# Shaping a nanobody against FliS

A tyrosine is the lone aromatic residue in this site on FliS, a flagellar protein from Rhodobacterales. It sits on a helix, and nearby lie a helical stretch of small and hydrophobic residues, an acidic patch and some loops.

Target sequence: MYIQDQKVHFNDVSDPHTTILIVMKELNKSLRKIADPANPASKVRTEFSKAFTSNYILQSSLDFANGGEIAENLYRLYEYCRQQLLKAFARRTDHNLGTCIVLLDEIIQAWEGIGDKKEG

Starting nanobody (VHH): QVQLQESGGGLVQPGGSLRLSCAASGDISRILVVGWYRQSPGKQRELVATITSRGSTNHVYSVKGRFTISRENAKNAWYLQMNSLKPEDTGVYYCHAFLADFENSWGQGTQVTVSS

Predicted starting complex, target first:
Amino acid sequence: MYIQDQKVHFNDVSDPHTTILIVMKELNKSLRKIADPANPASKVRTEFSKAFTSNYILQSSLDFANGGEIAENLYRLYEYCRQQLLKAFARRTDHNLGTCIVLLDEIIQAWEGIGDKKEG
Amino acid sequence: QVQLQESGGGLVQPGGSLRLSCAASGDISRILVVGWYRQSPGKQRELVATITSRGSTNHVYSVKGRFTISRENAKNAWYLQMNSLKPEDTGVYYCHAFLADFENSWGQGTQVTVSS
Repeated sequence: MYIQDQKVHFNDVSDPHTTILIVMKELNKSLRKIADPANPASKVRTEFSKAFTSNYILQSSLDFANGGEIAENLYRLYEYCRQQLLKAFARRTDHNLGTCIVLLDEIIQAWEGIGDKKEG
Repeated sequence: QVQLQESGGGLVQPGGSLRLSCAASGDISRILVVGWYRQSPGKQRELVATITSRGSTNHVYSVKGRFTISRENAKNAWYLQMNSLKPEDTGVYYCHAFLADFENSWGQGTQVTVSS
């Protein structure tokens, strides 16, 4: 029997709630940099990779079996954000990343409020 | 189902101020986010600022400290206060609403001209 190397570090287990919050904040930080016309495409190249990755993580994290309408609405929002990112990546200006930014801000605040109550 | 009408554009000298208004009619309860966008001649449309129904705002860097998006207390009008205007702010300013069911509504635009 092979017993070493399958160790789980206790520090490697993250609270899923906190992990999702961090990813939401990282997505929104990248969206703000991408959406600002003062930032040329060369300045924000790595922000696109971060944004697409963060968005994928958020879409993949949804629990449709238990989340119901809330999970469906979040999926629609994340998919909308992905489409606006694709438009911006293609250097189109008819994207609505500004909408994504402020809606994510509100979700982040609501998500933080849930975590704060559980710690209280 | 939601109609938007901009007003308040005009000709102004550099350093001057204008206040744009966006009046909404129809099913206003469906509006989740309002934004101001602008398009200069020969350029692509660009984001200026956004505000949610709960009051969260975002302003692009080039207008931070000069422009302020806000909402009227009665919930059927939004404003863009533009101070310290520059020639590069010249363009057509559009009001945009992001609606429930992910629909979009656009106004027809109002011209802002900052003459040097």

Residues are numbered sequentially along each chain, not by an antibody scheme. Every structure and change in binding described here is a prediction, and none has been measured. Each design is built from, and compared with, the parent sequence, meaning the best one so far.

## 1. R54G

What happens when R54G removes a side chain from the binder's CDR2?

Prediction: The design is expected to be a weaker binder, and the parent sequence stays. Arg54 lies against the target's Glu106, whereas the glycine variant cannot be placed on the target with confidence. Glycine gives up that contact surface and a positive charge beside an acid, and it may also loosen the loop.

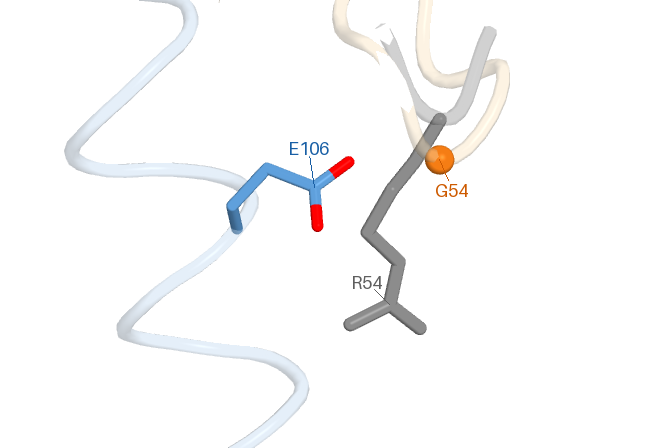
R54G near the target's Glu106, with the old side chain in gray, the new residue in orange and the target's residues in blue. The close-ups each come from a single predicted structure, whose polar contacts are dashed; the discussion ignores those that don't recur across predictions.

## 2. V33I

How does V33I, one extra carbon in CDR1, affect binding?

Prediction: A weaker binder is expected, so valine is kept. The binder's Val33 rests on the target's Thr99, Val102 and Leu103. With isoleucine, no reliable binding arrangement emerges. Both residues are branched and hydrophobic, which suggests that the difficulty is size.

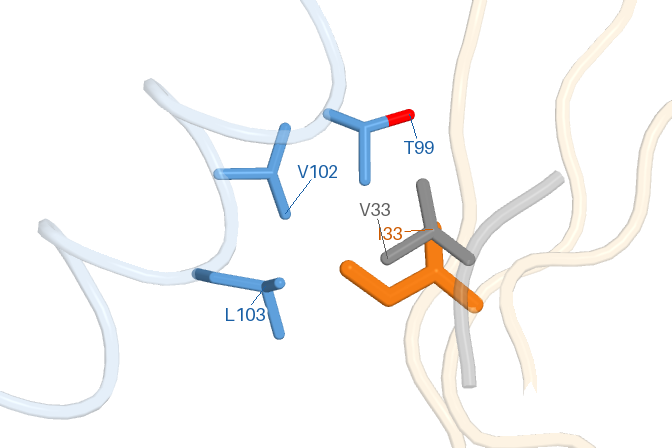
V33I beside the target's Thr99, Val102 and Leu103.

## 3. F98W

What does the larger ring of F98W do in CDR3?

Prediction: This design is expected to be a weaker binder and is set aside. The binder's Phe98 touches the target's Tyr80, Thr99 and Leu103, a good setting for a nonpolar ring. The tryptophan variant has no dependable modelled position, perhaps because its broader ring fits poorly among them.

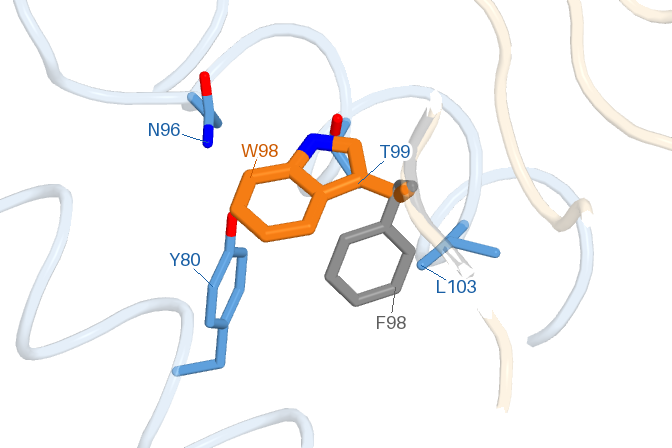
F98W, laid onto the parent's pose, with the target's Tyr80, Asn96, Thr99 and Leu103.

## 4. V34M

What comes of V34M, also in CDR1?

Prediction: The mutation is expected to make a weaker binder and is dropped. The binder's Val34 has no steady contact with the target, yet methionine leaves the complex uncertain. Contacts do not explain this, though a disturbance within the nanobody itself is possible.

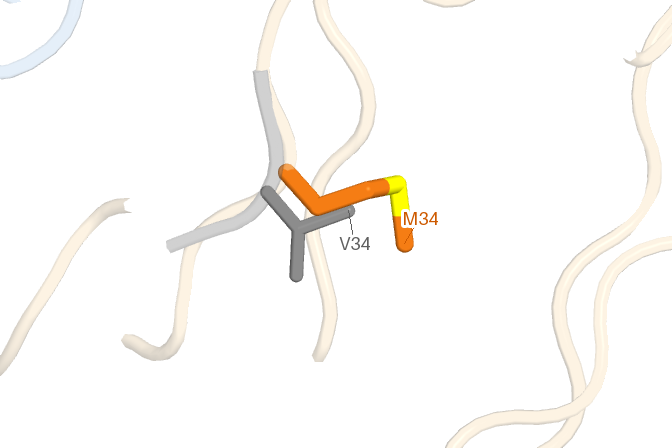
V34M, with no target residue close enough to be drawn.

## 5. R54S

How does a small polar residue, R54S, fare in CDR2?

Prediction: The design is expected to be a weaker binder, and arginine remains. In place of the binder's Arg54 resting on the target's Glu106, there is no convincing model of the complex. Serine is less flexible than glycine, so their shared result points more to the loss of arginine's length or charge than to a loosened loop.

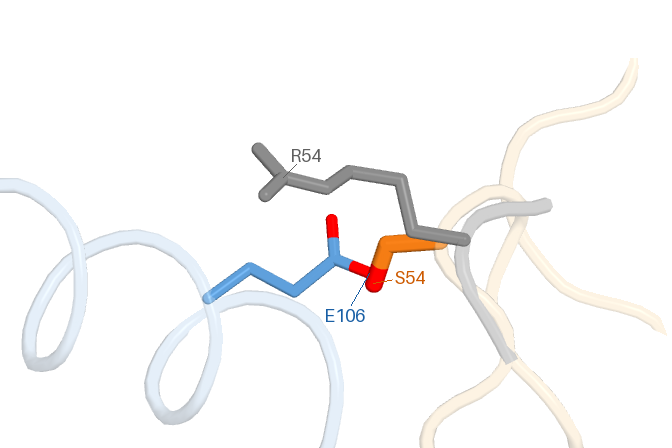
R54S, laid onto the parent's pose, near the target's Glu106.

## 6. N58M

What follows when N58M exchanges a polar CDR2 side chain for a hydrophobic one?

Prediction: A much stronger binder is expected, and this becomes the parent sequence. The binder's Asn58 only grazes the target's Arg32, Ile101 and Val102, while Met58 settles against Ile101. A flexible, nonpolar chain probably covers that isoleucine better than a short amide can. Elsewhere, the binder's framework Gln44 gains a hydrogen bond to the target's Thr93.

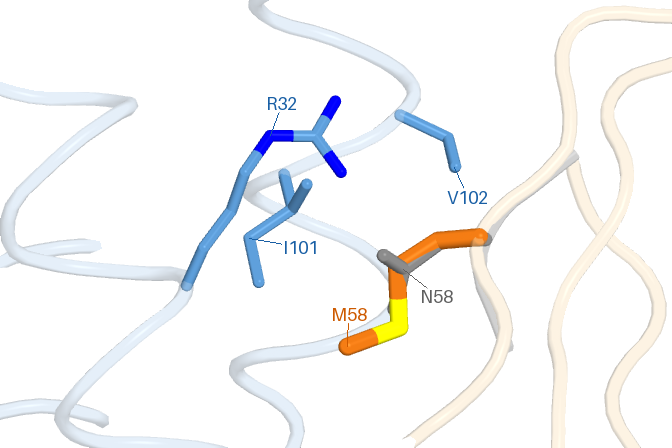
N58M among the target's Arg32, Ile101 and Val102.

## 7. G55S and S56R

What do the neighboring CDR2 mutations G55S and S56R do together?

Prediction: The pair is expected to give a stronger binder, and both are carried forward. The binder's Gly55 just brushes the target's Glu106, and Ser55 makes no lasting contact. The binder's Ser56 touches and hydrogen-bonds to Glu106; Arg56 gives up that bond but lies along both Glu106 and Gln109. A long, positive side chain plausibly suits this acidic patch, but serine may also alter the loop, so neither mutation can be credited alone.

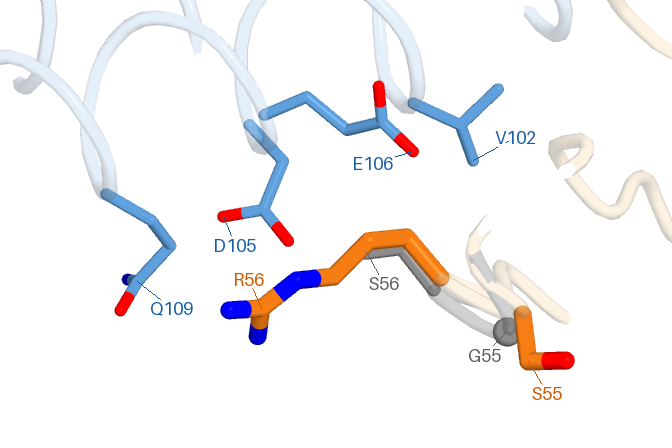
G55S and S56R with the target's Val102, Asp105, Glu106 and Gln109.

## 8. F102Y

What is the effect of the hydroxyl that F102Y adds to CDR3?

Prediction: This design is expected to be a stronger binder and takes over as the parent sequence. The binder's Phe102 lies against the target's Arg76, Leu77 and Tyr80. Tyr102 keeps the packing with Arg76 and Tyr80 and hydrogen-bonds to the backbone of Leu77, which likely anchors the ring. The binder's Arg56 also gains a salt bridge with the target's Asp105, so the benefit may not be wholly local.

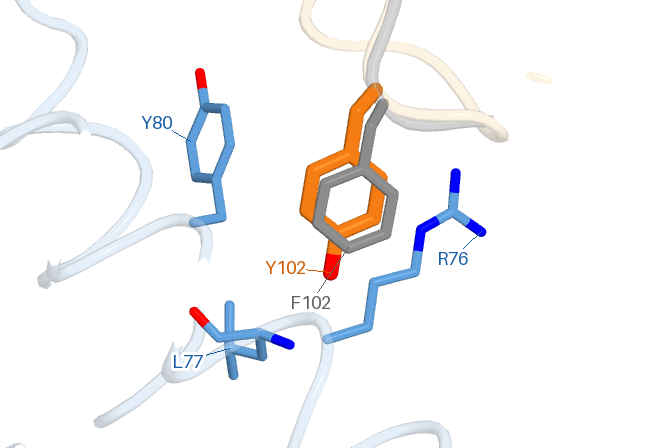
F102Y against the target's Arg76, Leu77 and Tyr80.

## 9. V33I

How does V33I behave in the current parent sequence?

Prediction: Here it is expected to be a much weaker binder, and it is not kept. The binder's Val33 still sits on the target's Thr99, Val102 and Leu103, and isoleucine again leaves the complex unresolved. The changes in CDR2 and CDR3 do not appear to have made room for it.

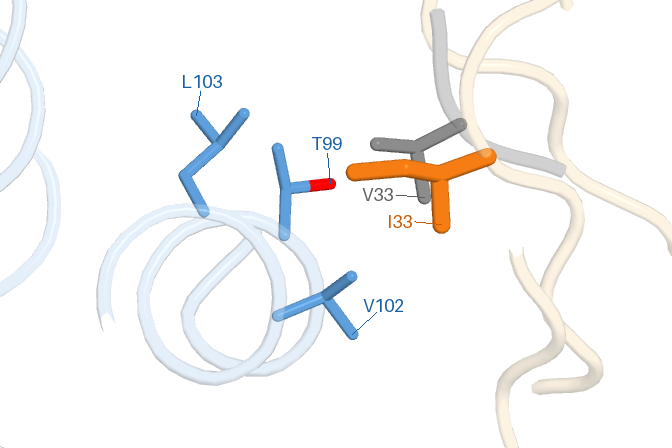
V33I in the updated parent, beside the target's Thr99, Val102 and Leu103.

## 10. T50L

What happens when T50L puts a larger, nonpolar residue in CDR2?

Prediction: A much weaker binder is expected, so threonine stays. The binder's Thr50 contacts the target's Gly98 and Val102 and hydrogen-bonds to the Gly98 backbone. Leucine touches the same residues but has no hydroxyl for that bond. The binder's Glu46 and Leu47 also lose contact with the target's Pro37 and Gly98, respectively, and its Arg56 loses a hydrogen bond to Gln109. The added bulk may be shifting the whole binding face.

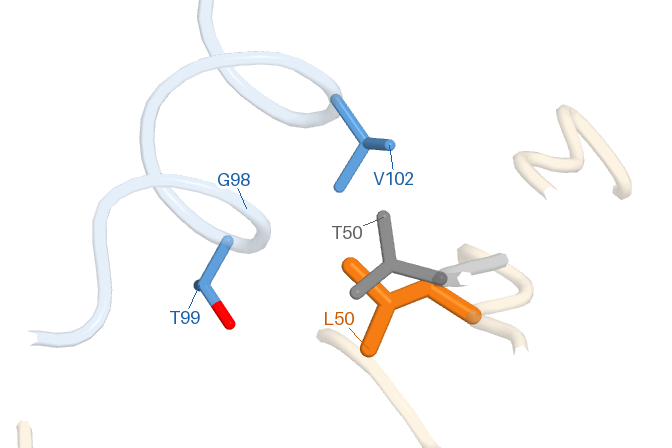
T50L near the target's Gly98, Thr99 and Val102.

## 11. V33K

What does a positive charge, V33K, do in CDR1?

Prediction: The design is expected to be a much weaker binder and is discarded. The binder's Val33 fits against the target's Thr99, Val102 and Leu103, but the lysine variant finds no trustworthy placement. This largely nonpolar patch offers a charge little compensation for leaving water. Like isoleucine, lysine is also larger than valine.

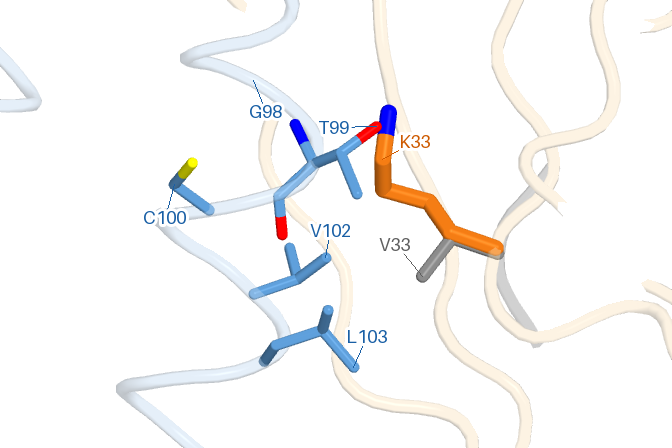
V33K, laid onto the parent's pose, with the target's Gly98, Thr99, Cys100, Val102 and Leu103.

## 12. N104D

How does turning an amide into an acid, N104D, affect CDR3?

Prediction: It is expected to yield a much weaker binder, and asparagine is retained. The binder's Asn104 hydrogen-bonds to the target's Asn96, and Asp104 bonds to both Asn96 and Tyr80. The binder's His96 also engages Asn96, and its Gln44 reaches the backbone of the target's Arg91. However, the binder's Thr50 loses its bond to the Gly98 backbone, and its Val60 leaves the target's Asp36.

The contacts alone do not account for so large a drop. Partly burying a negative charge may cost more than the new hydrogen bonds return.

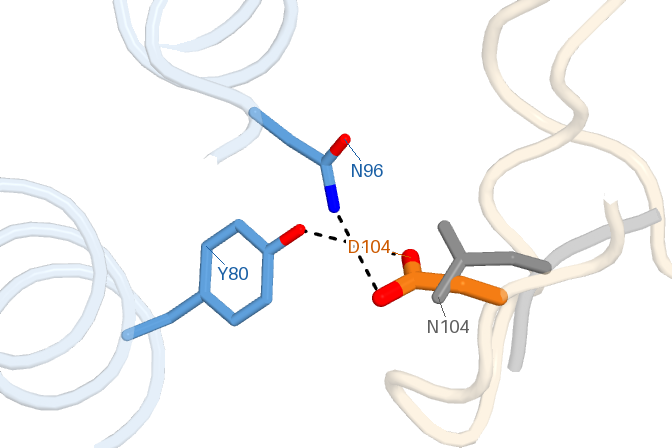
N104D beside the target's Tyr80 and Asn96.

## 13. Y102M

What results when Y102M swaps a CDR3 ring for a flexible chain?

Prediction: This is expected to be a much weaker binder, so tyrosine stays. Like the binder's Tyr102, methionine touches the target's Arg76 and Tyr80, but the hydrogen bond to the Leu77 backbone is gone. Phenylalanine lacks that bond too and trails tyrosine by less, hinting that the flat ring matters as well as the hydroxyl.

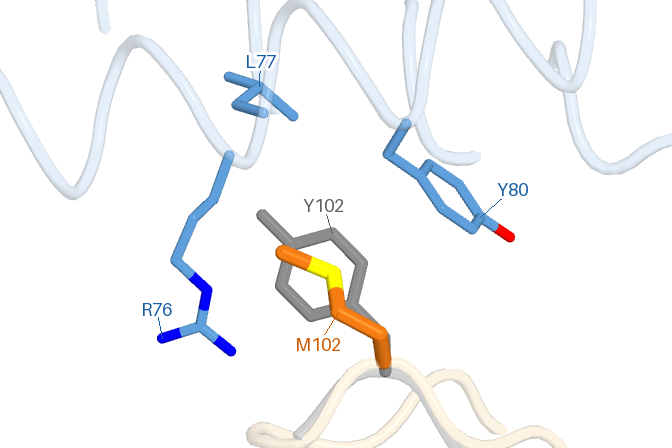
Y102M with the target's Arg76, Leu77 and Tyr80.

## 14. F98L and Y102F

How do F98L and Y102F act together in CDR3?

Prediction: A much weaker binder is expected, and neither mutation is kept. The binder's Leu98 holds on to the target's Tyr80 but loses the contacts Phe98 makes with Thr99 and Leu103. The binder's Phe102 touches Arg76, Leu77, Tyr80 and Leu103, without tyrosine's backbone bond.

Farther off, the binder's Arg56 goes from a salt bridge to simple contact with the target's Asp105, and framework contacts reshuffle around the target's Asp36, Pro37 and Asn96. Design 8 suggests that losing the hydroxyl explains part of the drop, but leucine's share is not isolated.

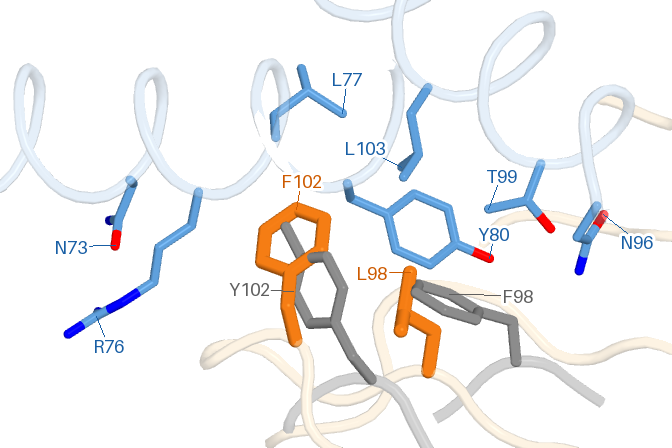
F98L and Y102F with the target's Asn73, Arg76, Leu77, Tyr80, Asn96, Thr99 and Leu103.

## 15. F98M

What does F98M do on its own in CDR3?

Prediction: The design is expected to be a much weaker binder, leaving the parent sequence unchanged. The binder's Phe98 spans the target's Tyr80, Thr99 and Leu103, whereas the methionine variant cannot be positioned reliably. Since tryptophan also fares worse, this spot seems to call for phenylalanine's particular size and shape, beyond simple hydrophobicity.

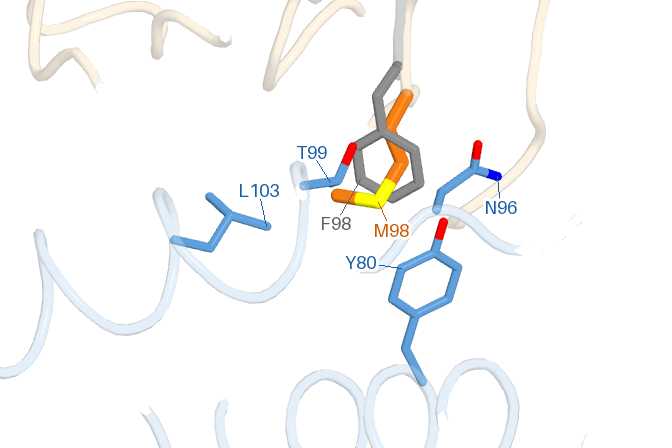
F98M, laid onto the parent's pose, with the target's Tyr80, Asn96, Thr99 and Leu103.

## 16. T52S

What changes when T52S trims a methyl group from CDR2?

Prediction: This design is expected to be a stronger binder and becomes the parent sequence. Like Thr52, the binder's Ser52 touches the target's Val102 and Glu106 and hydrogen-bonds to Glu106. The differences lie around it: the binder's Arg54 gains a backbone hydrogen bond with Glu106, Arg56 packs against Asp105, and Met58 reaches Val102, although Arg56 loses its bond to Gln109. The smaller side chain may let the loop settle more closely on the helix.

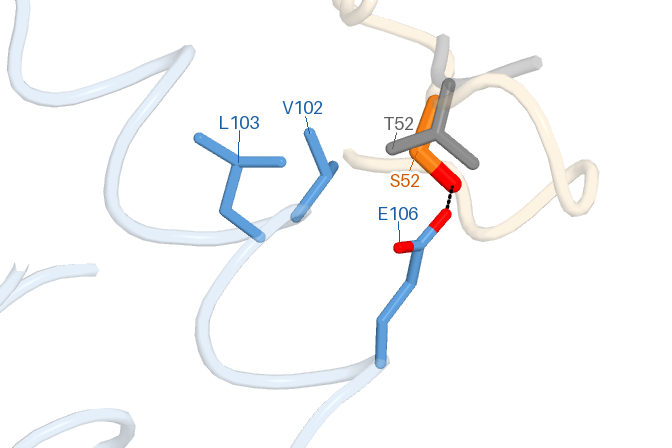
T52S near the target's Val102, Leu103 and Glu106.

## The resulting nanobody

Design 16 is the best overall, carrying T52S, G55S, S56R, N58M and F102Y. It is expected to be a much stronger binder than the starting nanobody, and its interface is modelled with confidence.

Final sequence: QVQLQESGGGLVQPGGSLRLSCAASGDISRILVVGWYRQSPGKQRELVATISSRSRTMHVYSVKGRFTISRENAKNAWYLQMNSLKPEDTGVYYCHAFLADYENSWGQGTQVTVSS

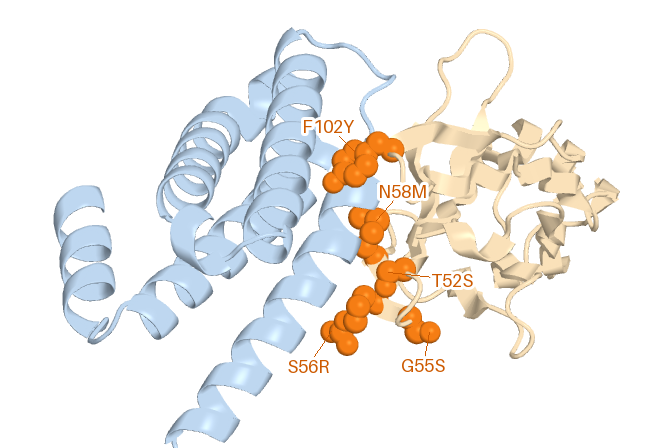
The final complex, with the target in pale blue, the binder in pale orange and the side chains that differ from the start as orange spheres.

## What does this target want from a binder?

On the target's Thr99, Val102 and Leu103, the predictions favor a close hydrophobic fit, with valine at binder position 33 and phenylalanine at 98. Methionine at binder position 58 extends that cover to Ile101. Beside the target's Arg76 and Tyr80, they favor tyrosine at binder position 102, offering both a ring and a hydroxyl for the Leu77 backbone.

From CDR2, they favor small hydroxyl residues close to the helix: Thr50 for the target's Gly98 backbone and Ser52 for its Glu106. Arginines at binder positions 54 and 56 suit the acidic patch of Asp105 and Glu106, though Arg56 is tested only together with Ser55. The binder's framework also takes part, with Tyr37, Gln44, Glu46, Val60 and Tyr61 meeting the target's loops, but these positions are not varied.

The predictions argue against extra bulk at binder positions 33 and 50, lysine at 33, methionine at 34, a short residue at 54, tryptophan or methionine at 98, loss of the ring or hydroxyl at 102, and aspartate at 104, even though that acid adds hydrogen bonds.